The target was phosphoribosylpyrophosphate synthetase from Bacteroidota, possibly a single domain of it: MSNEYAKNERDNIEKYQAKGYTSNFSVVDGKLVDVEEKTKYTPQQVFVVEEHRYEGMSNPSDMSILYVIKTEDNNKGTALIGYGPTGNLNAAEFFKDIPKENYNN

The starting antibody Fv, numbered sequentially along each chain (H: heavy, L: light, target residues unprefixed): VH: QVQLVQSGAEVKKPGASVKVSCKASGYTLRKRAINWVRQAPGQGLEWMGDIGKHDDDIQYDKKFQGRVTMTRDTSISTAYMELSRLRSDDTAVYYCARVLPRTEDGTYKEVWGQGTTVTVSS VL: DIQMTQSPSFLSASVGDRVTITCRASQGIGRLLAWYQQKPEKAPKRLIYAASRLQSGVPSRFSGSGSGTEFTLTISSLQPEDFATYYCQQLVGDPTTFGQGTKLEIK

Here is the predicted structure of the unmutated complex.
Amino acid sequence: MSNEYAKNERDNIEKYQAKGYTSNFSVVDGKLVDVEEKTKYTPQQVFVVEEHRYEGMSNPSDMSILYVIKTEDNNKGTALIGYGPTGNLNAAEFFKDIPKENYNN
Amino acid sequence: QVQLVQSGAEVKKPGASVKVSCKASGYTLRKRAINWVRQAPGQGLEWMGDIGKHDDDIQYDKKFQGRVTMTRDTSISTAYMELSRLRSDDTAVYYCARVLPRTEDGTYKEVWGQGTTVTVSS
Amino acid sequence: DIQMTQSPSFLSASVGDRVTITCRASQGIGRLLAWYQQKPEKAPKRLIYAASRLQSGVPSRFSGSGSGTEFTLTISSLQPEDFATYYCQQLVGDPTTFGQGTKLEIK
Repeated sequence: MSNEYAKNERDNIEKYQAKGYTSNFSVVDGKLVDVEEKTKYTPQQVFVVEEHRYEGMSNPSDMSILYVIKTEDNNKGTALIGYGPTGNLNAAEFFKDIPKENYNN
Repeated sequence: QVQLVQSGAEVKKPGASVKVSCKASGYTLRKRAINWVRQAPGQGLEWMGDIGKHDDDIQYDKKFQGRVTMTRDTSISTAYMELSRLRSDDTAVYYCARVLPRTEDGTYKEVWGQGTTVTVSS
Repeated sequence: DIQMTQSPSFLSASVGDRVTITCRASQGIGRLLAWYQQKPEKAPKRLIYAASRLQSGVPSRFSGSGSGTEFTLTISSLQPEDFATYYCQQLVGDPTTFGQGTKLEIK
């Protein structure tokens, strides 16, 4: 029970990697950055194909979201963003700023 | 300028294999996938698969699984697509294609090879 | 797989005409759709990406619109060099898929 949320996150990352979503994205200075390639994206250039939410057992503020991402230049990958007390506020703002039409419900 | 240059036309008998090459020049991207797309005579475009930075970054359409092998030799900036156990309905033009990463000024390009005609006939 | 259905399959038009080609996805794809032009014996050329964004170097008479399941490509004033086959492509699903094509011919 205690590690089931971490296992589910890892399982989903591996699932999408097997589908070719192999890039790792982070938010740095208001941009989404491919950490290996260093290509930078604004919110308008990012498309969210799926979201997977993971919550802490005792506190919803320990939530994280796995974003499955395609970019306008066909980069494919994931970003795992924590929203807990130590969460990155700049990352939260980035995903909030992605145009609604770039989310694929 | 960035180009993808493919190997020349091939004529094969049913049951044979064909290996098409796709050489990148003018720009080398360490990470972006090379896509393979074919087009039978008078037909539409059909995605076959792609290969990324490493040989284990390979996706095949189920239709070709078990008959197609995509490889990459980064030392010569060349990708390969091999299709085995050829049938007459594998007669097509085979394309490689690649998306270049956007530049700081927002420029974004998709580059296609010239195509390789493969004819499978007895 | 996400199926892409184009209409019409064939279109006959004159230079100067306004032309509209539609593409339907079998399920929602947001705006992650591209349009291609292909001339005989040539590789496809991308015209539009993200449903409505014009690829660099493409004439402004080309435009795209739509989201979800319905998309259109419009040529506002047809030129002689625009007679070609046009394809849409969805980039949401795995695998990516193309529409069957729309051949645009001289009337």

Nothing was tested at the bench; all structures and effects on binding are model predictions.

The first mutant combined H:D57N in CDR-H2 with H:R102L in CDR-H3, and predicted affinity increased. The aspartate had simply rested against T22, whereas the asparagine hydrogen-bonded to it. The leucine gave up the arginine's hydrogen bonds to Q45 and the K40 backbone and lay against Y41 and D73, keeping the main-chain bond to D73. Elsewhere, K70 gained a hydrogen bond to the H-bond-accepting backbone of L:G93 and a salt bridge to L:D94. Neither mutation could be credited alone, and both entered the parent sequence, the best design so far.

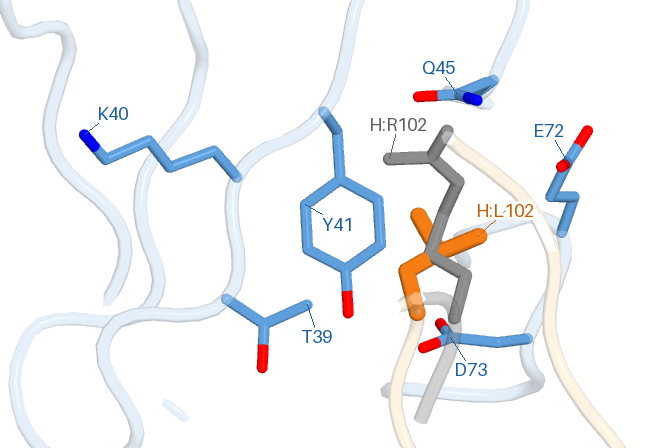
H:R102L near K40, Y41, Q45 and D73, with the old side chain gray, the new one orange and target residues blue. These views use one predicted model apiece and draw its polar contacts as dashes; the text counts only contacts that most of the models share.

L:L32F in CDR-L1, paired with L:A50N in CDR-L2, was predicted to be neutral. The phenylalanine kept the leucine's contacts with F47 and E72 and also reached V46 and T71, while the asparagine replaced the alanine's packing against E72 with a hydrogen bond. The added contacts brought no net benefit, so neither mutation was kept.

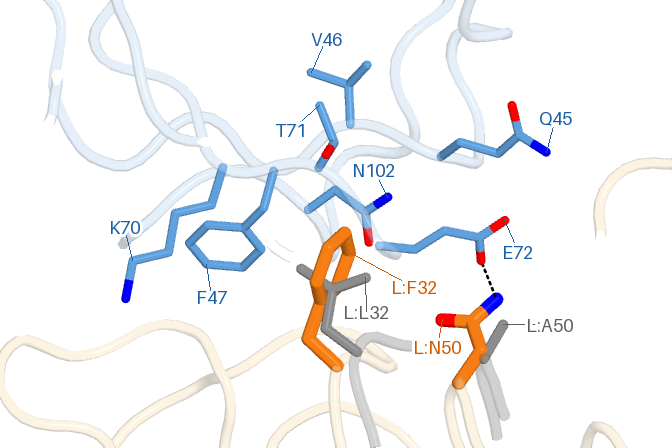
L:L32F and L:A50N beside V46, F47, T71 and E72.

With L:V92F in CDR-L3, predicted binding was stronger. The valine had touched F47, while the phenylalanine lay against V49 and N104, and the main-chain hydrogen bond to K70 survived. The larger ring probably covered the nonpolar surface around V49 better than a short, branched side chain could. This mutation was carried forward.

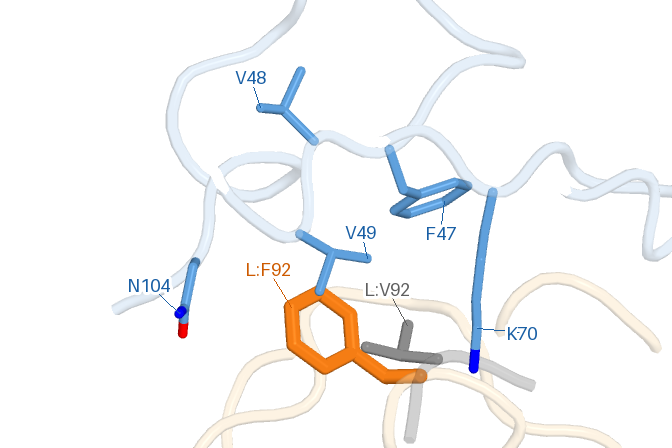
L:V92F with F47, V49, K70 and N104.

H:P101N in CDR-H3 was predicted to be strongly deleterious. The proline had sat against E37, but the asparagine only grazed T39 and D73. The neighbouring H:L102 also lost its packing against Y41 and D73 and its main-chain bond to D73. Proline restricts the backbone, so it may have held the loop in the shape those contacts needed. It stayed in the parent sequence.

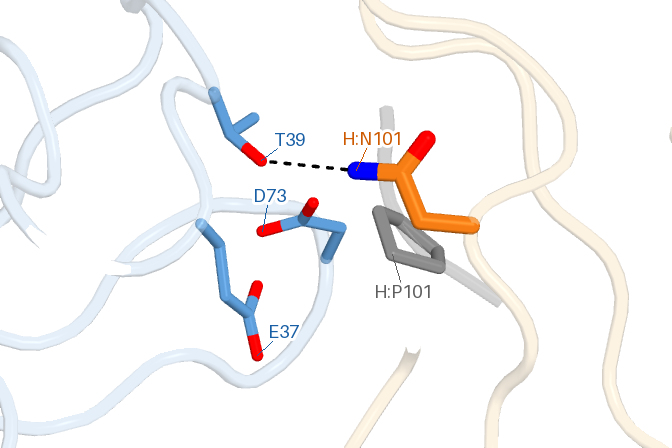
H:P101N near E37, T39 and D73.

L:G30I in CDR-L1 increased predicted affinity. The glycine had hardly reached E101, whereas the isoleucine settled against F47 and N104, plausibly extending the nonpolar contact made by L:F92. Elsewhere, H:K53 gained a salt bridge to E37 and L:R31 a hydrogen bond to N102, although L:G93 lost its bond to K70. The isoleucine joined the parent sequence.

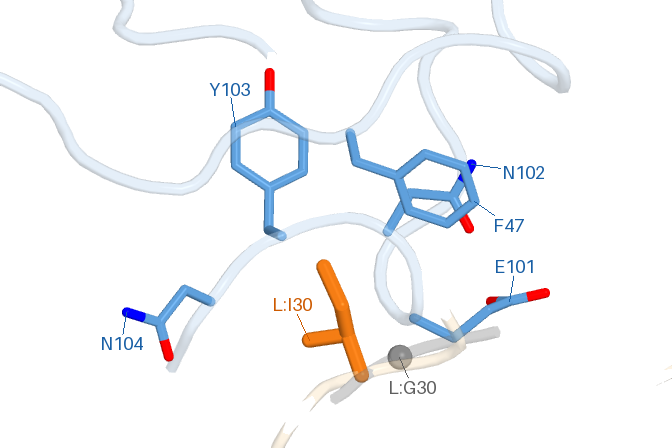
L:G30I alongside F47, E101 and N104.

The mutant carrying H:Q59Y in CDR-H2 and H:G106Q in CDR-H3 was expected to be a weaker binder and was dropped. H:Q59 had hydrogen-bonded to the A18 backbone and leaned on K19, but the tyrosine found no lasting contact. The new H:Q106 formed a hydrogen bond to Q45, which the glycine had only brushed. The loss at H:59 seemed the likelier cause, although neither mutation was tested alone.

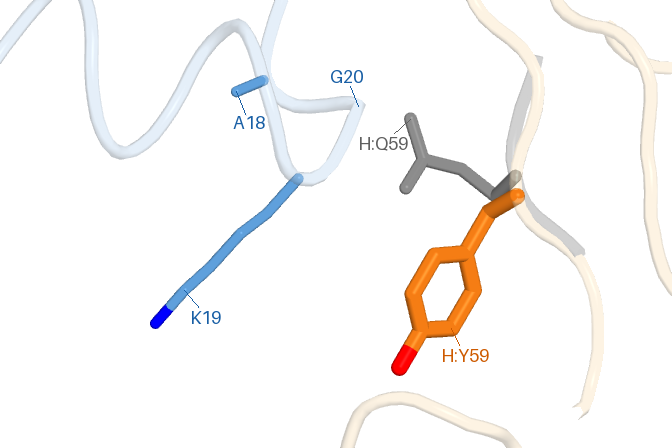
H:Q59Y next to A18, K19 and G20.

H:Y108N in CDR-H3 was predicted to be beneficial and was adopted. Like the tyrosine, the asparagine hydrogen-bonded to the E72 backbone and touched D73, but it no longer packed against E72. With nothing new formed, the contacts did not explain the gain.

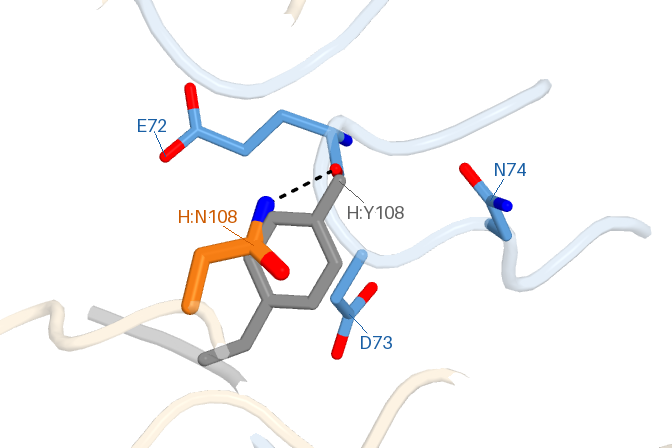
H:Y108N with E72, D73 and N74.

At the same position, H:N108F left predicted affinity about the same. The phenylalanine lay against E72 and D73 without the hydrogen bond, and H:K53 lost its salt bridge to E37. Since a ring did about as well as asparagine, neither small size nor that hydrogen bond appeared essential, and the tyrosine's drawback may have been its hydroxyl group. The parent sequence kept H:N108.

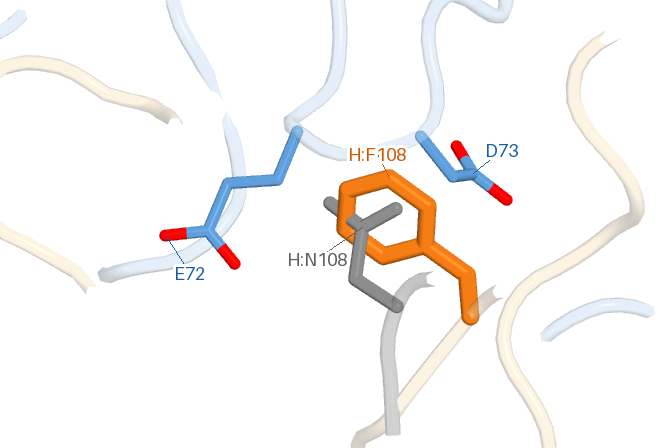
H:N108F beside E72 and D73.

The framework mutation L:Y49W decreased predicted affinity and was discarded. Both rings rested against E72, so the contacts gave no clear reason. The bulkier indole may have been harder to accommodate.

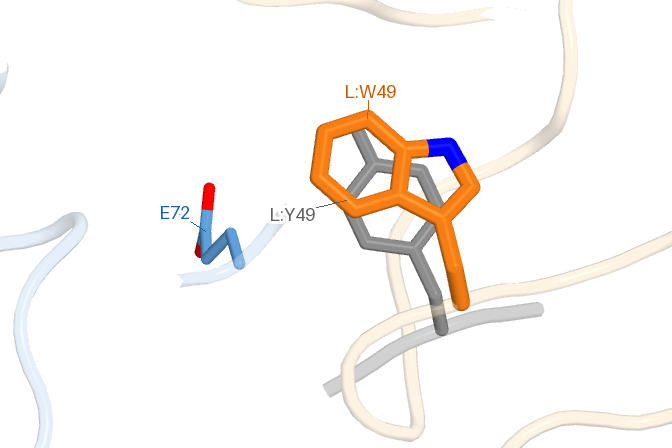
L:Y49W next to E72.

For H:L102Q in CDR-H3, predicted binding was essentially unchanged. The glutamine preserved the leucine's contacts with Y41 and D73 and recovered the bonds to Q45 and the K40 backbone that the original arginine had made. Polar groups must shed water to form such bonds, which may have cancelled their benefit. The leucine remained.

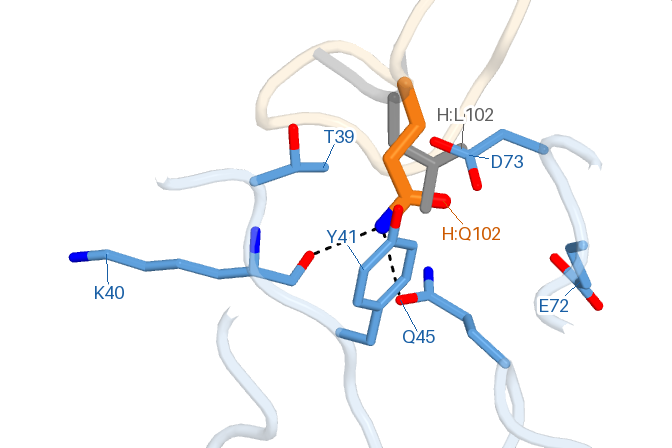
H:L102Q among K40, Y41, Q45 and D73.

H:N57I in CDR-H2 was predicted to be neutral and was not kept. The isoleucine lost the hydrogen bond to T22 but still touched that residue and also reached A18. Nonpolar contact apparently made up for the polar one.

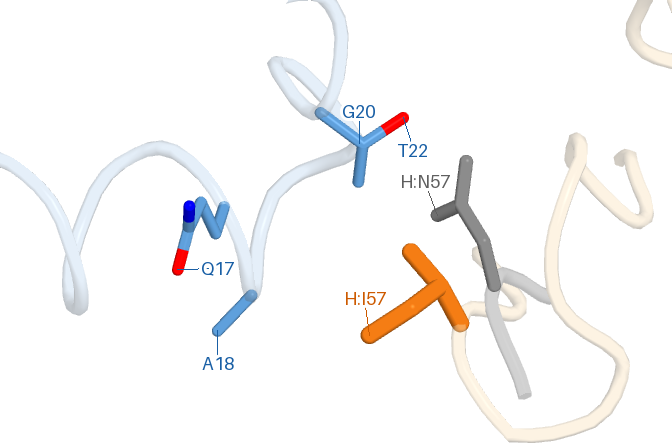
H:N57I near A18 and T22.

When H:L102M in CDR-H3 was combined with L:L32F in CDR-L1, predicted affinity decreased sharply. The methionine held on to D73 but left Y41 for Q45 and E72, while the phenylalanine added T71 to the existing contacts with F47 and K70. Further away, H:Q59 lost its contact with K19, H:V99 its contact with N74, and H:N108 its bond to the E72 backbone.

L:L32F had been tolerated earlier, which cast suspicion on the methionine, and Y41 packing had also been lost with H:P101N. However, the earlier L:L32F mutant had a different partner mutation and parent sequence, so the cause remained uncertain. Both leucines were retained.

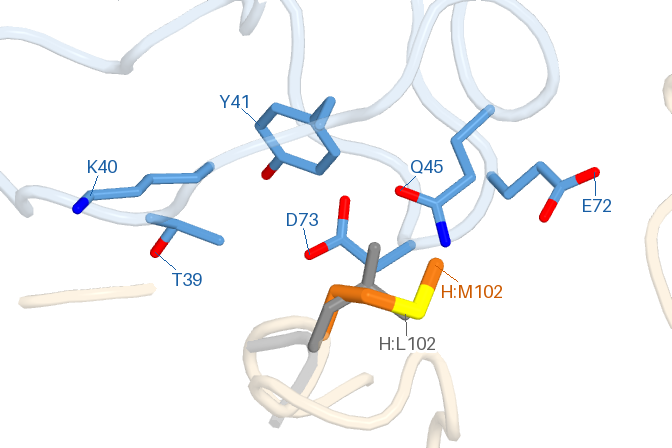
H:L102M with Y41, Q45, E72 and D73.

Together, H:V99Y in CDR-H3 and L:L32I in CDR-L1 made little difference to predicted binding. The tyrosine kept the valine's contact with N74 but not with D73. The isoleucine met F47 and K70 as the leucine had, in keeping with a conservative swap, and L:I30 picked up Y103. Neither mutation was carried forward.

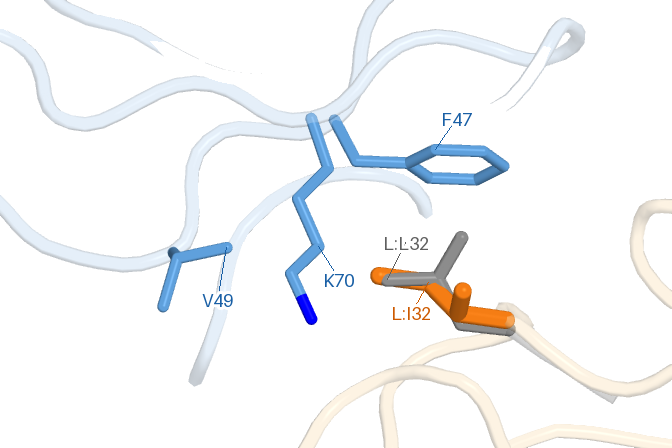
L:L32I beside F47, V49 and K70.

The CDR-H3 mutant H:G106E was expected to bind about as well as the parent sequence. The glutamate hydrogen-bonded to Q45, where the glycine had only skimmed Q45 and E72. As with glutamine at this position, a bond to Q45 brought no evident advantage, and the glycine stayed.

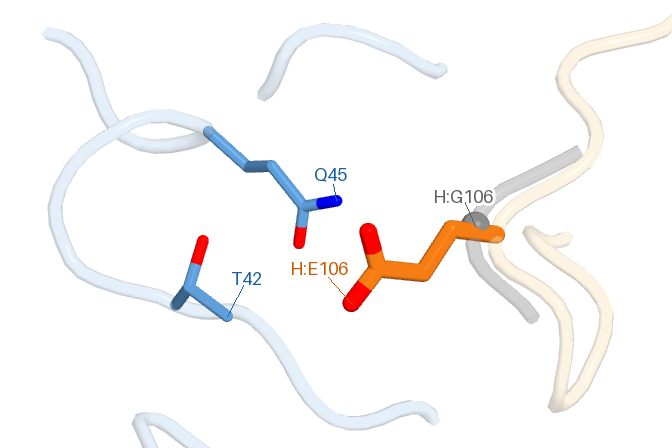
H:G106E near T42 and Q45.

H:H54N in CDR-H2 had no appreciable effect on predicted affinity. The histidine's hydrogen bond to E36 disappeared and the asparagine made no stable contact in its place, suggesting that the bond contributed little. The histidine was kept.

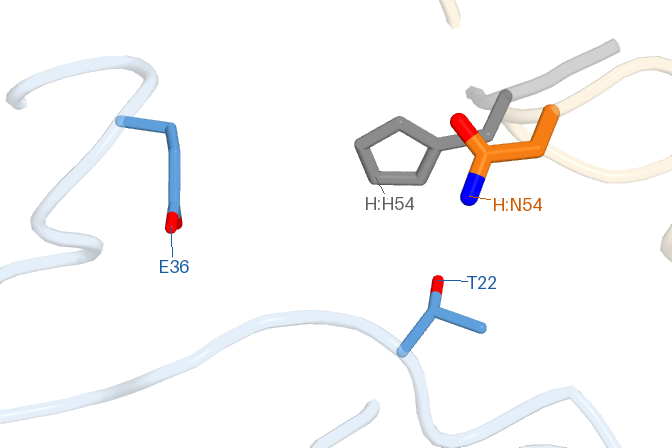
H:H54N with T22 and E36.

H:V99G in CDR-H3 was predicted to be neutral. Removing the side chain eliminated its packing against D73 and N74. With glycine tolerated here, and tyrosine in the earlier pair, the position appeared permissive. The parent sequence was unchanged.

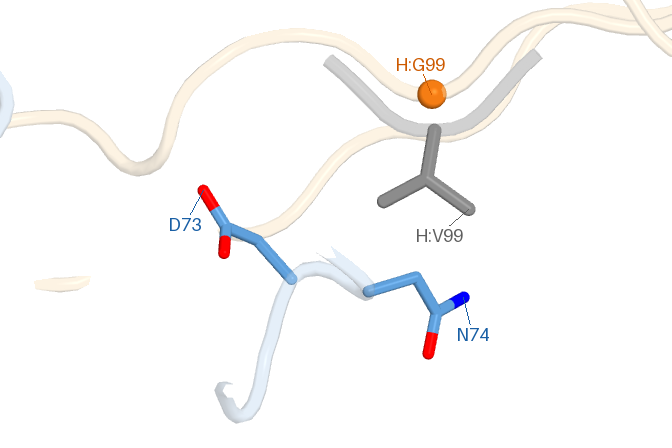
H:V99G beside D73 and N74.

The best design overall carried H:D57N, H:R102L, H:Y108N, L:G30I and L:V92F. It was expected to be a much stronger binder than the starting Fv, and its interface was modelled with confidence.

Its sequence was: VH: QVQLVQSGAEVKKPGASVKVSCKASGYTLRKRAINWVRQAPGQGLEWMGDIGKHDDNIQYDKKFQGRVTMTRDTSISTAYMELSRLRSDDTAVYYCARVLPLTEDGTNKEVWGQGTTVTVSS VL: DIQMTQSPSFLSASVGDRVTITCRASQGIIRLLAWYQQKPEKAPKRLIYAASRLQSGVPSRFSGSGSGTEFTLTISSLQPEDFATYYCQQLFGDPTTFGQGTKLEIK

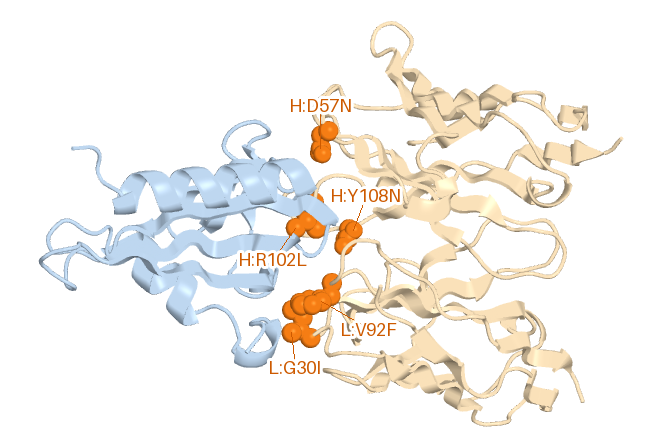
The final complex, with the target pale blue, the binder pale orange and side chains that differ from the start shown as orange spheres.

The predictions favored sizeable hydrophobic side chains over the target's F47, V49 and N104. Isoleucine at L:30 and phenylalanine at L:92 each helped as a single mutation, and leucine sufficed at L:32. In CDR-H3, they favored proline at H:101, followed by a residue that packed against Y41 and D73, either leucine or glutamine. At H:108, asparagine was preferred to tyrosine, with phenylalanine about level with asparagine. In CDR-H2, H:57 accepted asparagine or isoleucine, and glutamine seemed worth keeping at H:59.

Complementary charges surrounded these positions in the final model: H:R32 paired with E37 and D73, H:K53 with D34 and E37, L:R53 with E72, and L:D94 with K70 and K76. None was mutated, so their importance was inferred from contacts alone.

The predictions argued against asparagine at H:101, tryptophan at L:49, and the pairings of H:L102M with L:L32F and H:Q59Y with H:G106Q. Extra hydrogen bonds to Q45 offered no evident gain, so covering the nonpolar patch while preserving the CDR-H3 contacts with Y41 and D73 looked the better route to stronger predicted binding.